The target is UPF0102 protein ENL23_02985, from an unclassified member of Candidatus Bipolaricaulota.

Target sequence: MNRRERIGKEGERAACEYLHKEGYSLIERNWRCPFGEIDIIARDGDTLAFVEVKRRSRSGYGGAEGALTLHKQRRIVAAARMYLSQVESDLPVRFDLVAIEKGRLSLFKSAFELEDRCTPTL

Starting nanobody: QVQLQESGGGLVQSGGSLRLSCAASRNGSRILEAGWYRQAPGNQRELVASIDTEDLTRYVDSVKGRFTISRDIAENTVYLQMNSLNPEDTAVYYCKGFVRGGGTLRDYWGKGTQVTVSS

Predicted starting complex, target first:
């Protein structure tokens, strides 16, 4: 296991422990499909949460919070849609972010939403 | 279709023990997390014990030290070991499981099993 993989696994483990303390029940880790990847799939009460774990850069508020690009968001949404096509669930879905900065973890519920694909502005 | 089935209930003397089992019916299903609930006549159904996806257990105060929730992943079965039973434990006990299987990811309730503790 190289250094980057070891650091990533430590961050995901810390995020899982943090989410568990926040009342989440973990369902899946590192779920992959051809369209993207979801770091953690978990249950928060009656909600199915798709959670991204992200290490934030040390400086610049805009860099840290803006680090989850629209491209990354779209990949996570695509992976979640694939998951839901294979696993029928009636739970509401939510996209969450766990940010890790200098060992501190922060949880952002509803960090982004399932994009509305209707064409009201086009 | 997934169904949960409880077993192991019955009549027992005060101070006795029972072991409840909750099994999922469908091949290929997996109970991810579960809870045991009970309902005495005239009362609302209440949580007794739970076990999450990481095997962390929780208990209501009235059963701590007497009841143990556990599961056997290979048997796809959740257990409730009930020791030192008293008449206040008399109720219908229900299993609630969060189950992946049959193309679904849902909570299911069992039909319940009666536990009666005589004084």
């Amino acid at each position: 296991m190289n250094r980057r993989e070891r650091i990533g696994k430590e961050g995901e483990r810390a995020a899982c422990e943090y989410l568990h303390k926040e009342g989440y029940s973990l369902i899946e880790r590192n779920w992959r499909c051809p369209f993207g990847e979801i770091d953690i799939i978990a249950r928060d009460g009656d909600t199915l949460a798709f959670v991204e774990v992200k290490r934030r850069s040390r400086s610049g508020y805009g860099g840290a919070e803006g680090a989850l690009t629209l491209h990354k968001q779209r990949r996570i949404v695509a992976a979640a849609r694939m998951y839901l096509s294979q696993v029928e669930s009636d739970l509401p879905v939510r996209f969450d972010l766990v940010a890790i900065e200098k060992g501190r973890l922060s949880l952002f519920k509803s960090a982004f939403e399932l994009e509305d694909r209707c064409t009201p502005t086009l | 279709q997934v169904q949960l089935q409880e077993s192991g209930g019955g009549l027992v003397q005060s101070g006795g023990s029972l072991r409840l089992s909750c099994a999922a019916s469908r091949n290929g299903s997996r109970i991810l997390e579960a809870g045991w609930y009970r309902q005495a006549p005239g009362n609302q159904r209440e949580l007794v014990a739970s076990i999450d996806t990481e095997d962390l257990t929780r208990y209501v105060d009235s059963v701590k030290g007497r009841f143990t929730i556990s599961r056997d992943i290979a048997e796809n079965t959740v257990y409730l070991q009930m020791n030192s039973l008293n008449p206040e434990d008399t109720a219908v006990y229900y299993c609630k499981g969060f189950v992946r299987g049959g193309g679904t990811l849902r909570d299911y309730w069992g039909k319940g099993t009666q536990v009666t503790v005589s004084s």

Every structure and every effect on binding described here is computed from models, not measured in a laboratory.

### Step 1: CDR2, position 56

Q: Should L56F go into the affinity-maturation round? Numbering runs straight along each chain, which puts residue 56 in the binder's CDR2 loop.

A: Yes; predicted binding improves greatly, and L56F is carried forward in the template. The starting design gives no reliable modelled pose, so there are no trustworthy contacts for Leu56 to compare. With the substitution, a pose emerges in which Phe56 rests against the target's His20, on a helix. A likely reason is that the larger, aromatic side chain offers His20 more surface than leucine does.

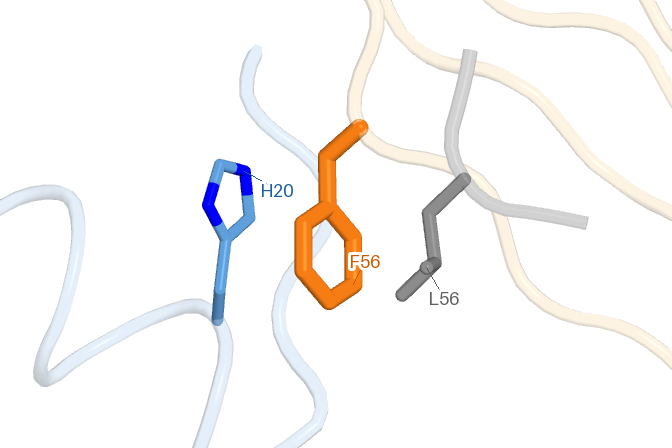
Close-up of L56F, with the old side chain in gray, the new one in orange and the target's His20 in blue. Throughout, dashed lines are the polar contacts of just the one model drawn; some don't hold up in repeat predictions, and the text doesn't count them.

### Step 2: CDR2, position 52

Q: Is binding lost with D52L, a substitution in the same loop as Phe56?

A: Yes, predicted binding declines sharply, so the template keeps Asp52. There, Asp52 hydrogen-bonds to the target's His20 and to the backbone of Leu26, and also touches Ser25 and Leu26. Leu52 touches only Gly23. Nearby, Thr53 gains hydrogen bonds to His20 but loses its backbone pairing with Leu26. The probable problem is that leucine cannot form the hydrogen bonds that aspartate makes.

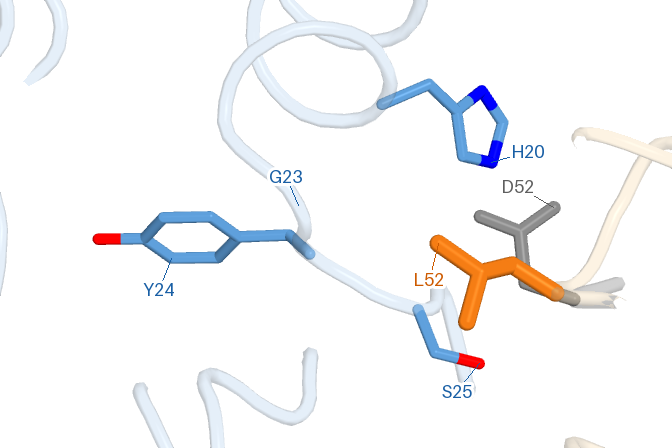
Close-up of D52L, with the old binder laid onto the new pose and the target's His20, Gly23, Tyr24 and Ser25 drawn.

### Step 3: CDR3, position 103

Q: Is it correct to say that the G103L variant outperforms the template in binding the target? Gly103 sits in CDR3, where it pairs backbone to backbone with the target's Glu88.

A: Incorrect; it is predicted to underperform by a wide margin, and glycine stays. The pairing with Glu88 survives, so the damage shows up elsewhere: Arg100 of the binder loses its hydrogen bond to the target's Gln86, and the backbone of Leu105 loses one to Ser89. Perhaps the bulk of leucine disturbs its neighbours in the loop.

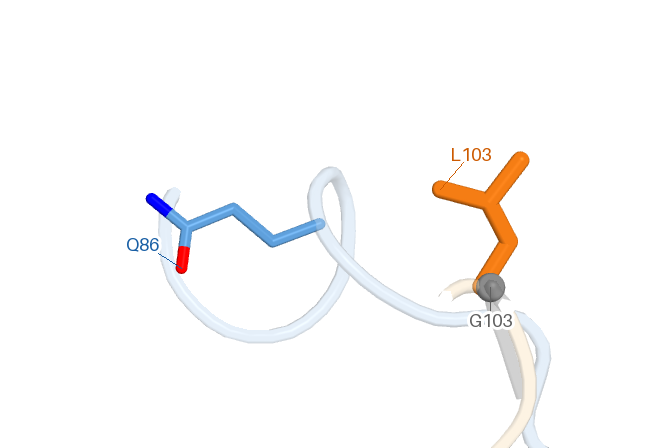
Close-up of G103L, with the target's Gln86 drawn.

### Step 4: CDR3, position 103 again

Q: I was wondering whether you might tell me if the G103P substitution makes this binder a weaker binder of the target. Proline is compact but rigid.

A: Yes, a much weaker binder, by prediction; the template is unchanged. Pro103 still pairs with Glu88, yet Arg100 again loses Gln86, and Leu105 loses its contact with the target's Tyr83. Proline's stiffness may force the loop into a shape that suits these neighbours less well.

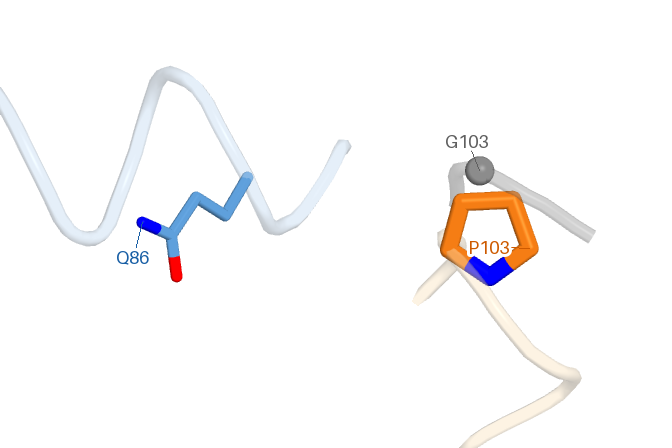
Close-up of G103P, with the target's Gln86 drawn.

### Step 5: CDR2, position 52 again

Q: Should D52N go into the affinity-maturation round? Asparagine is close to aspartate in size and still polar, but it carries no charge.

A: No; it is predicted to undermine binding badly, and Asp52 remains. Asn52 keeps only marginal contact with the target's His20 and Ser25, and its hydrogen bonds are gone. The binder's Leu32 and Glu33 also lose contacts, with Ile27 and Ser25 respectively, and Thr53 loses its backbone pairing with Leu26. Since size barely changes, the missing negative charge is the natural suspect.

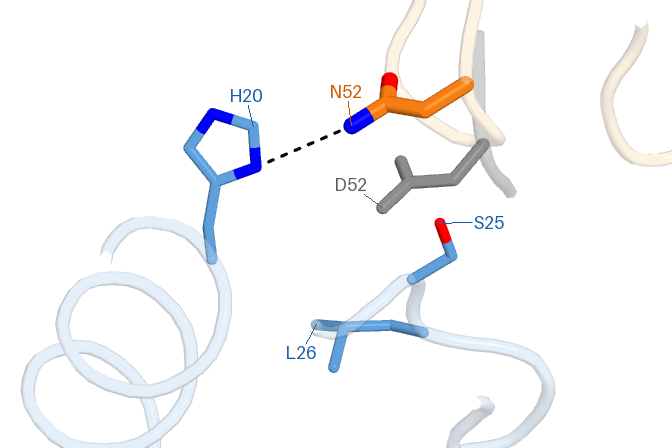
Close-up of D52N, with the target's His20, Ser25 and Leu26 drawn.

### Step 6: CDR2, position 54

Q: Is binding lost with E54D, which shortens an acidic side chain but keeps its charge?

A: No, it's preserved: the variant is predicted to bind about as well as the template, which keeps Glu54 because nothing is gained. Both side chains touch the target's Leu26 and form a salt bridge with Arg29, on a neighbouring strand. The negative charge opposite Arg29 appears to count for more here than the exact length of the side chain.

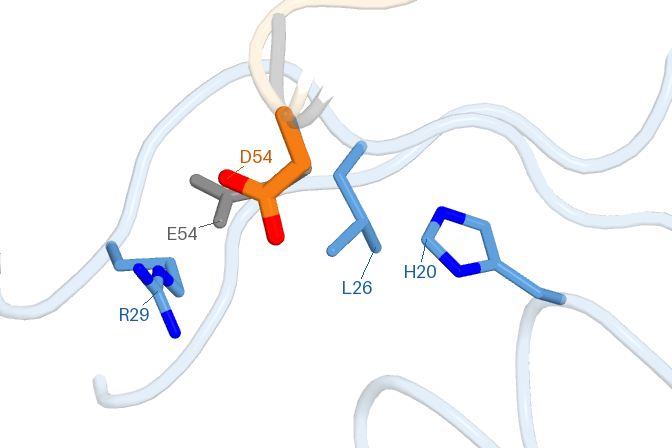
Close-up of E54D, with the target's His20, Leu26 and Arg29 drawn.

### Step 7: CDR2, position 56 again

Q: Is it correct to say that the F56Q variant outperforms the template in binding the target? It replaces the aromatic ring beside His20 with a polar, uncharged chain.

A: Incorrect; it is predicted to fall far short, and Phe56 stays. The model no longer settles on a dependable pose, so no new contacts can be read. Glutamine lacks the broad nonpolar surface of phenylalanine, which may be what holds this part of CDR2 against the helix.

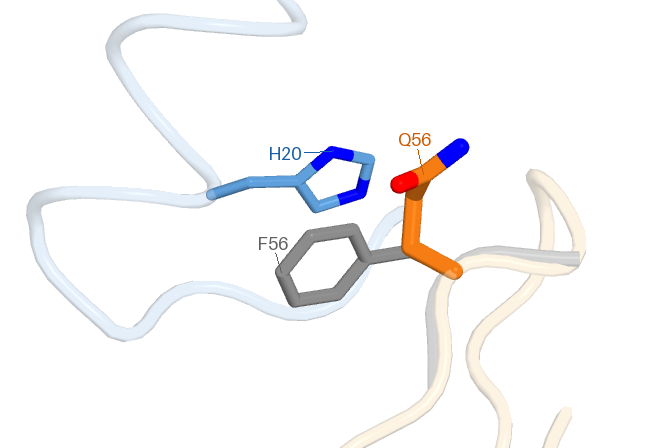
Close-up of F56Q, with the variant laid onto the earlier design's pose and the target's His20 drawn.

### Step 8: CDR3, position 103 once more

Q: I was wondering whether you might tell me if the G103H substitution makes this binder a weaker binder of the target. Histidine brings a polar ring where glycine has no side chain.

A: Yes, it is expected to be a far weaker binder, and the template holds. As with leucine, the pairing with Glu88 persists while Arg100 loses Gln86 and the backbone of Leu105 loses Ser89. Greasy, rigid and polar replacements have now all failed in the models, which suggests that almost any side chain is unwelcome here.

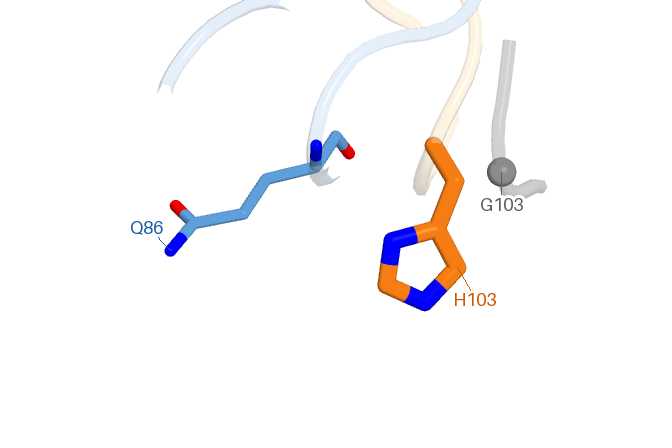
Close-up of G103H, with the target's Gln86 drawn.

### Step 9: CDR3, position 100

Q: Should R100S go into the affinity-maturation round? In the template, Arg100 hydrogen-bonds to the target's Tyr83 and Gln86 and lies against Val87.

A: No; the prediction is a large loss of binding, and arginine stays. No trustworthy pose remains. Serine is polar but short, so it probably cannot cover the same ground as arginine's long side chain.

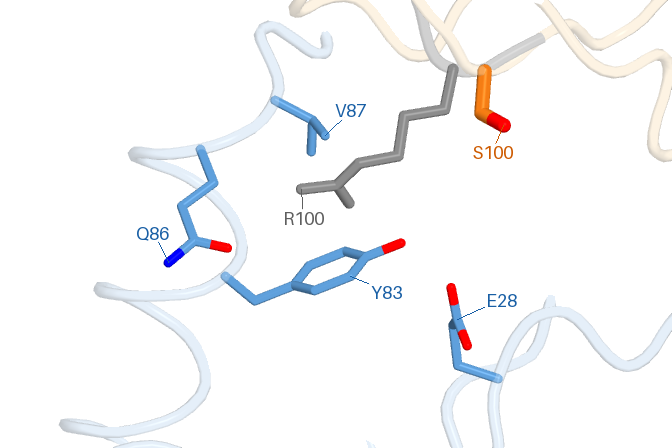
Close-up of R100S, with the target's Glu28, Tyr83, Gln86 and Val87 drawn.

### Step 10: CDR2, position 58

Q: Is binding lost with R58K, which swaps one long, positively charged side chain for another?

A: Yes, predicted binding declines steeply, and Arg58 is retained. Arg58 hydrogen-bonds to the backbone of the target's His20 and Tyr24 and touches Gly23; Lys58 holds no lasting contact. Asp52 also loses its bond to the backbone of Leu26. Charge alone is evidently not enough in the model. Arginine's greater capacity for hydrogen bonding is a plausible difference.

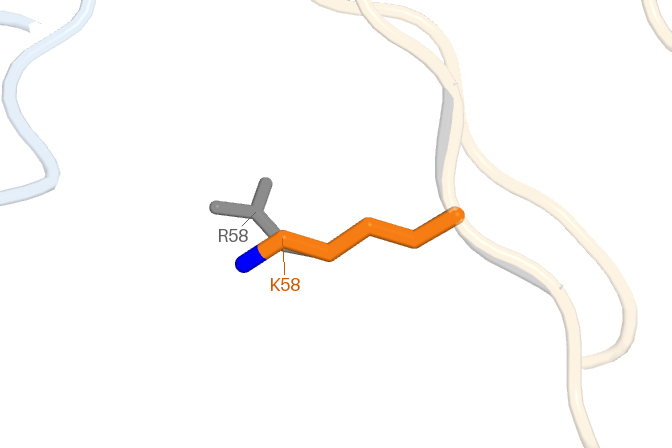
Close-up of R58K, with the old binder laid onto the new pose and no target residue close enough to be drawn.

### Step 11: CDR3, position 107

Q: Is it correct to say that the D107L variant outperforms the template in binding the target? Asp107 forms a salt bridge with the target's Arg43, though it also lies near the like-charged Asp46.

A: Incorrect; it is predicted to underperform greatly, and Asp107 stays. Leu107 touches Arg43 and Leu91 but cannot form a salt bridge. Lys96 gains one with Asp46, and Phe98 reaches Leu48, while Glu33 loses its hydrogen bond to Ser25 and Arg100 loses Gln86. The new contacts seem not to repay the lost charge pairing.

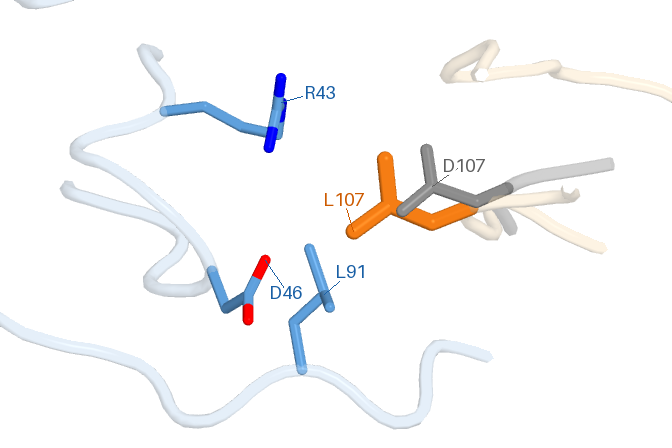
Close-up of D107L, with the target's Arg43, Asp46 and Leu91 drawn.

### Step 12: CDR3, position 100 again

Q: I was wondering whether you might tell me if the R100L substitution makes this binder a weaker binder of the target. Leucine is nonpolar, like the Val87 that Arg100 touches.

A: Yes, a much weaker binder in the predictions, so Arg100 stays. Leu100 keeps the contact with Val87 but loses the hydrogen bonds to Tyr83 and Gln86, and Leu105 loses Tyr83 as well. Nonpolar contact alone apparently does not replace arginine's polar reach.

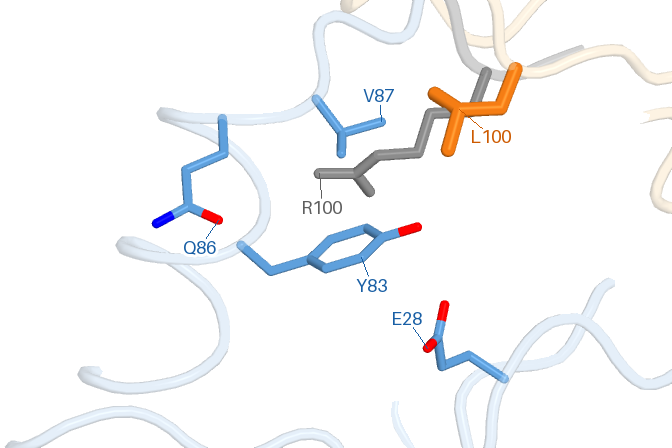
Close-up of R100L, with the target's Glu28, Tyr83, Gln86 and Val87 drawn.

### Step 13: CDR3, position 98

Q: Should F98E go into the affinity-maturation round? Phe98 lies against the target's Ile27, Arg43 and Leu91, so glutamate would put a negative charge near Arg43.

A: No; it is predicted to undermine binding severely, and Phe98 remains. The model finds no dependable pose. Any attraction to Arg43 seems unable to offset placing a charged group beside nonpolar Ile27 and Leu91.

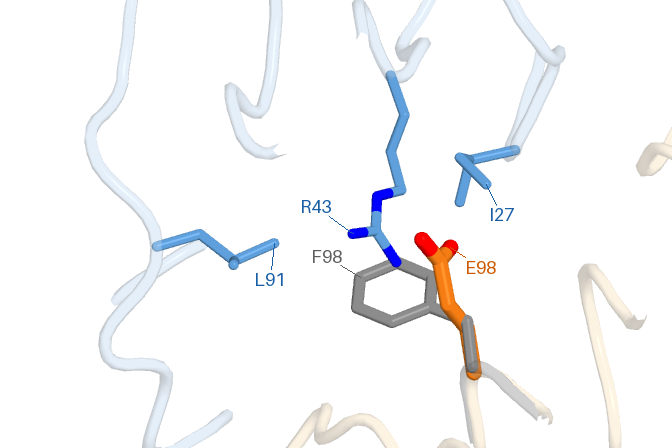
Close-up of F98E, with the variant laid onto the earlier design's pose and the target's Ile27, Arg43 and Leu91 drawn.

### Step 14: CDR1, position 33

Q: Is binding lost with E33I? Glu33, in CDR1, has a salt bridge with the target's Arg43 and a hydrogen bond to Ser25.

A: No, it's gained: predicted binding is plainly better, and E33I joins L56F in the template. Ile33 gives up both polar links but touches Ser25, Ile27 and Arg43. Phe56 now also reaches Cys16, Glu17 and Leu26. There are costs, since Asp52 loses its bond to His20, Leu32 loses Ile27 and Leu105 loses Tyr83. Nonpolar contact with Ile27 may outweigh them.

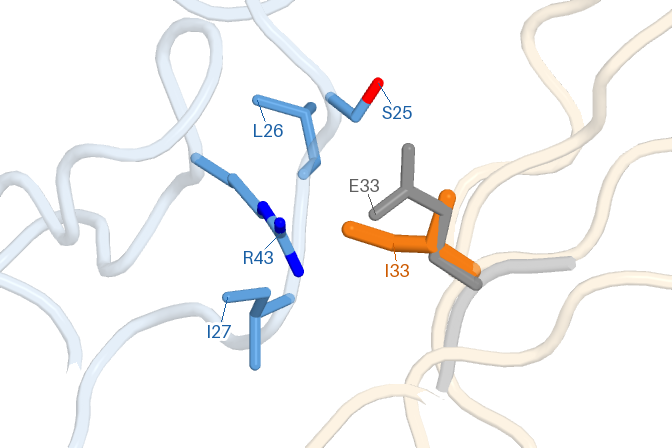
Close-up of E33I, with the target's Ser25, Leu26, Ile27 and Arg43 drawn.

### Step 15: CDR3, position 98 again

Q: Is it correct to say that the F98I variant outperforms the template in binding the target? Isoleucine is nonpolar like phenylalanine, but smaller and not aromatic.

A: Incorrect; it is predicted to perform far worse, and Phe98 stays. Ile98 touches Arg43 but no longer Ile27 or Leu91, and Arg100 loses both Gln86 and Val87. A new contact between Thr104 and Glu88 does not make up for this. Isoleucine is probably too small to span the patch.

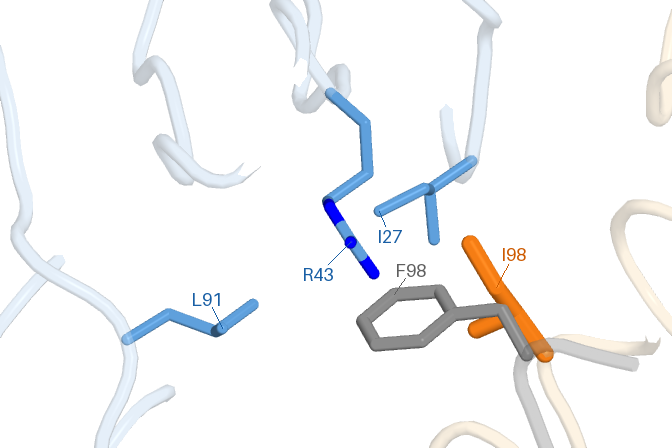
Close-up of F98I, with the target's Ile27, Arg43 and Leu91 drawn.

### The overall best

The best design is the template from step 14, the starting nanobody with L56F/E33I, predicted to bind far better than the start.

Final sequence: QVQLQESGGGLVQSGGSLRLSCAASRNGSRILIAGWYRQAPGNQRELVASIDTEDFTRYVDSVKGRFTISRDIAENTVYLQMNSLNPEDTAVYYCKGFVRGGGTLRDYWGKGTQVTVSS

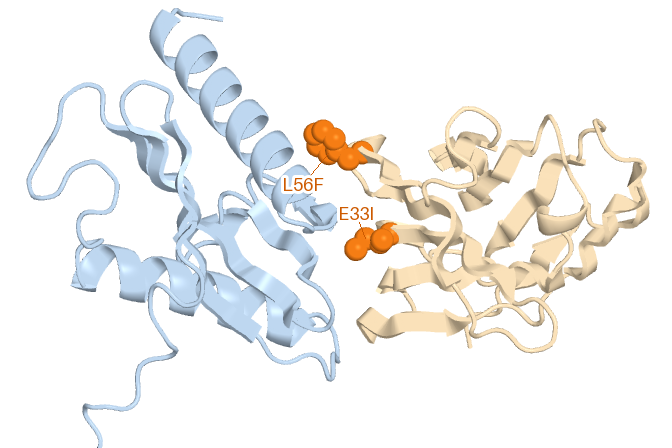
The whole final complex, with the target in pale blue, the binder in pale orange and the side chains that differ from the start as orange spheres.

### What this target wants from a binder

Q: Which positions carry the interface, and what does each need?

A: The predictions favor large aromatic side chains at two places: Phe56, against the helix around His20, and Phe98, over Ile27, Arg43 and Leu91. Smaller nonpolar or polar replacements fail at both. At position 33, nonpolar isoleucine is favored over glutamate, even though a salt bridge is lost.

Charge matters elsewhere. Position 52 needs aspartate, position 54 accepts either acid opposite Arg29, and Asp107 should stay to pair with Arg43, though only leucine was tried there. Arg58 and Arg100 both appear to need arginine itself: lysine fails at 58, and serine and leucine fail at 100. Position 103 should remain glycine, whose backbone pairs with Glu88.

What to avoid, then, is adding a side chain at 103, removing the acid at 52, or trimming the aromatic rings. Contacts kept at the substituted residue are no guarantee, because several variants that kept them lost others nearby.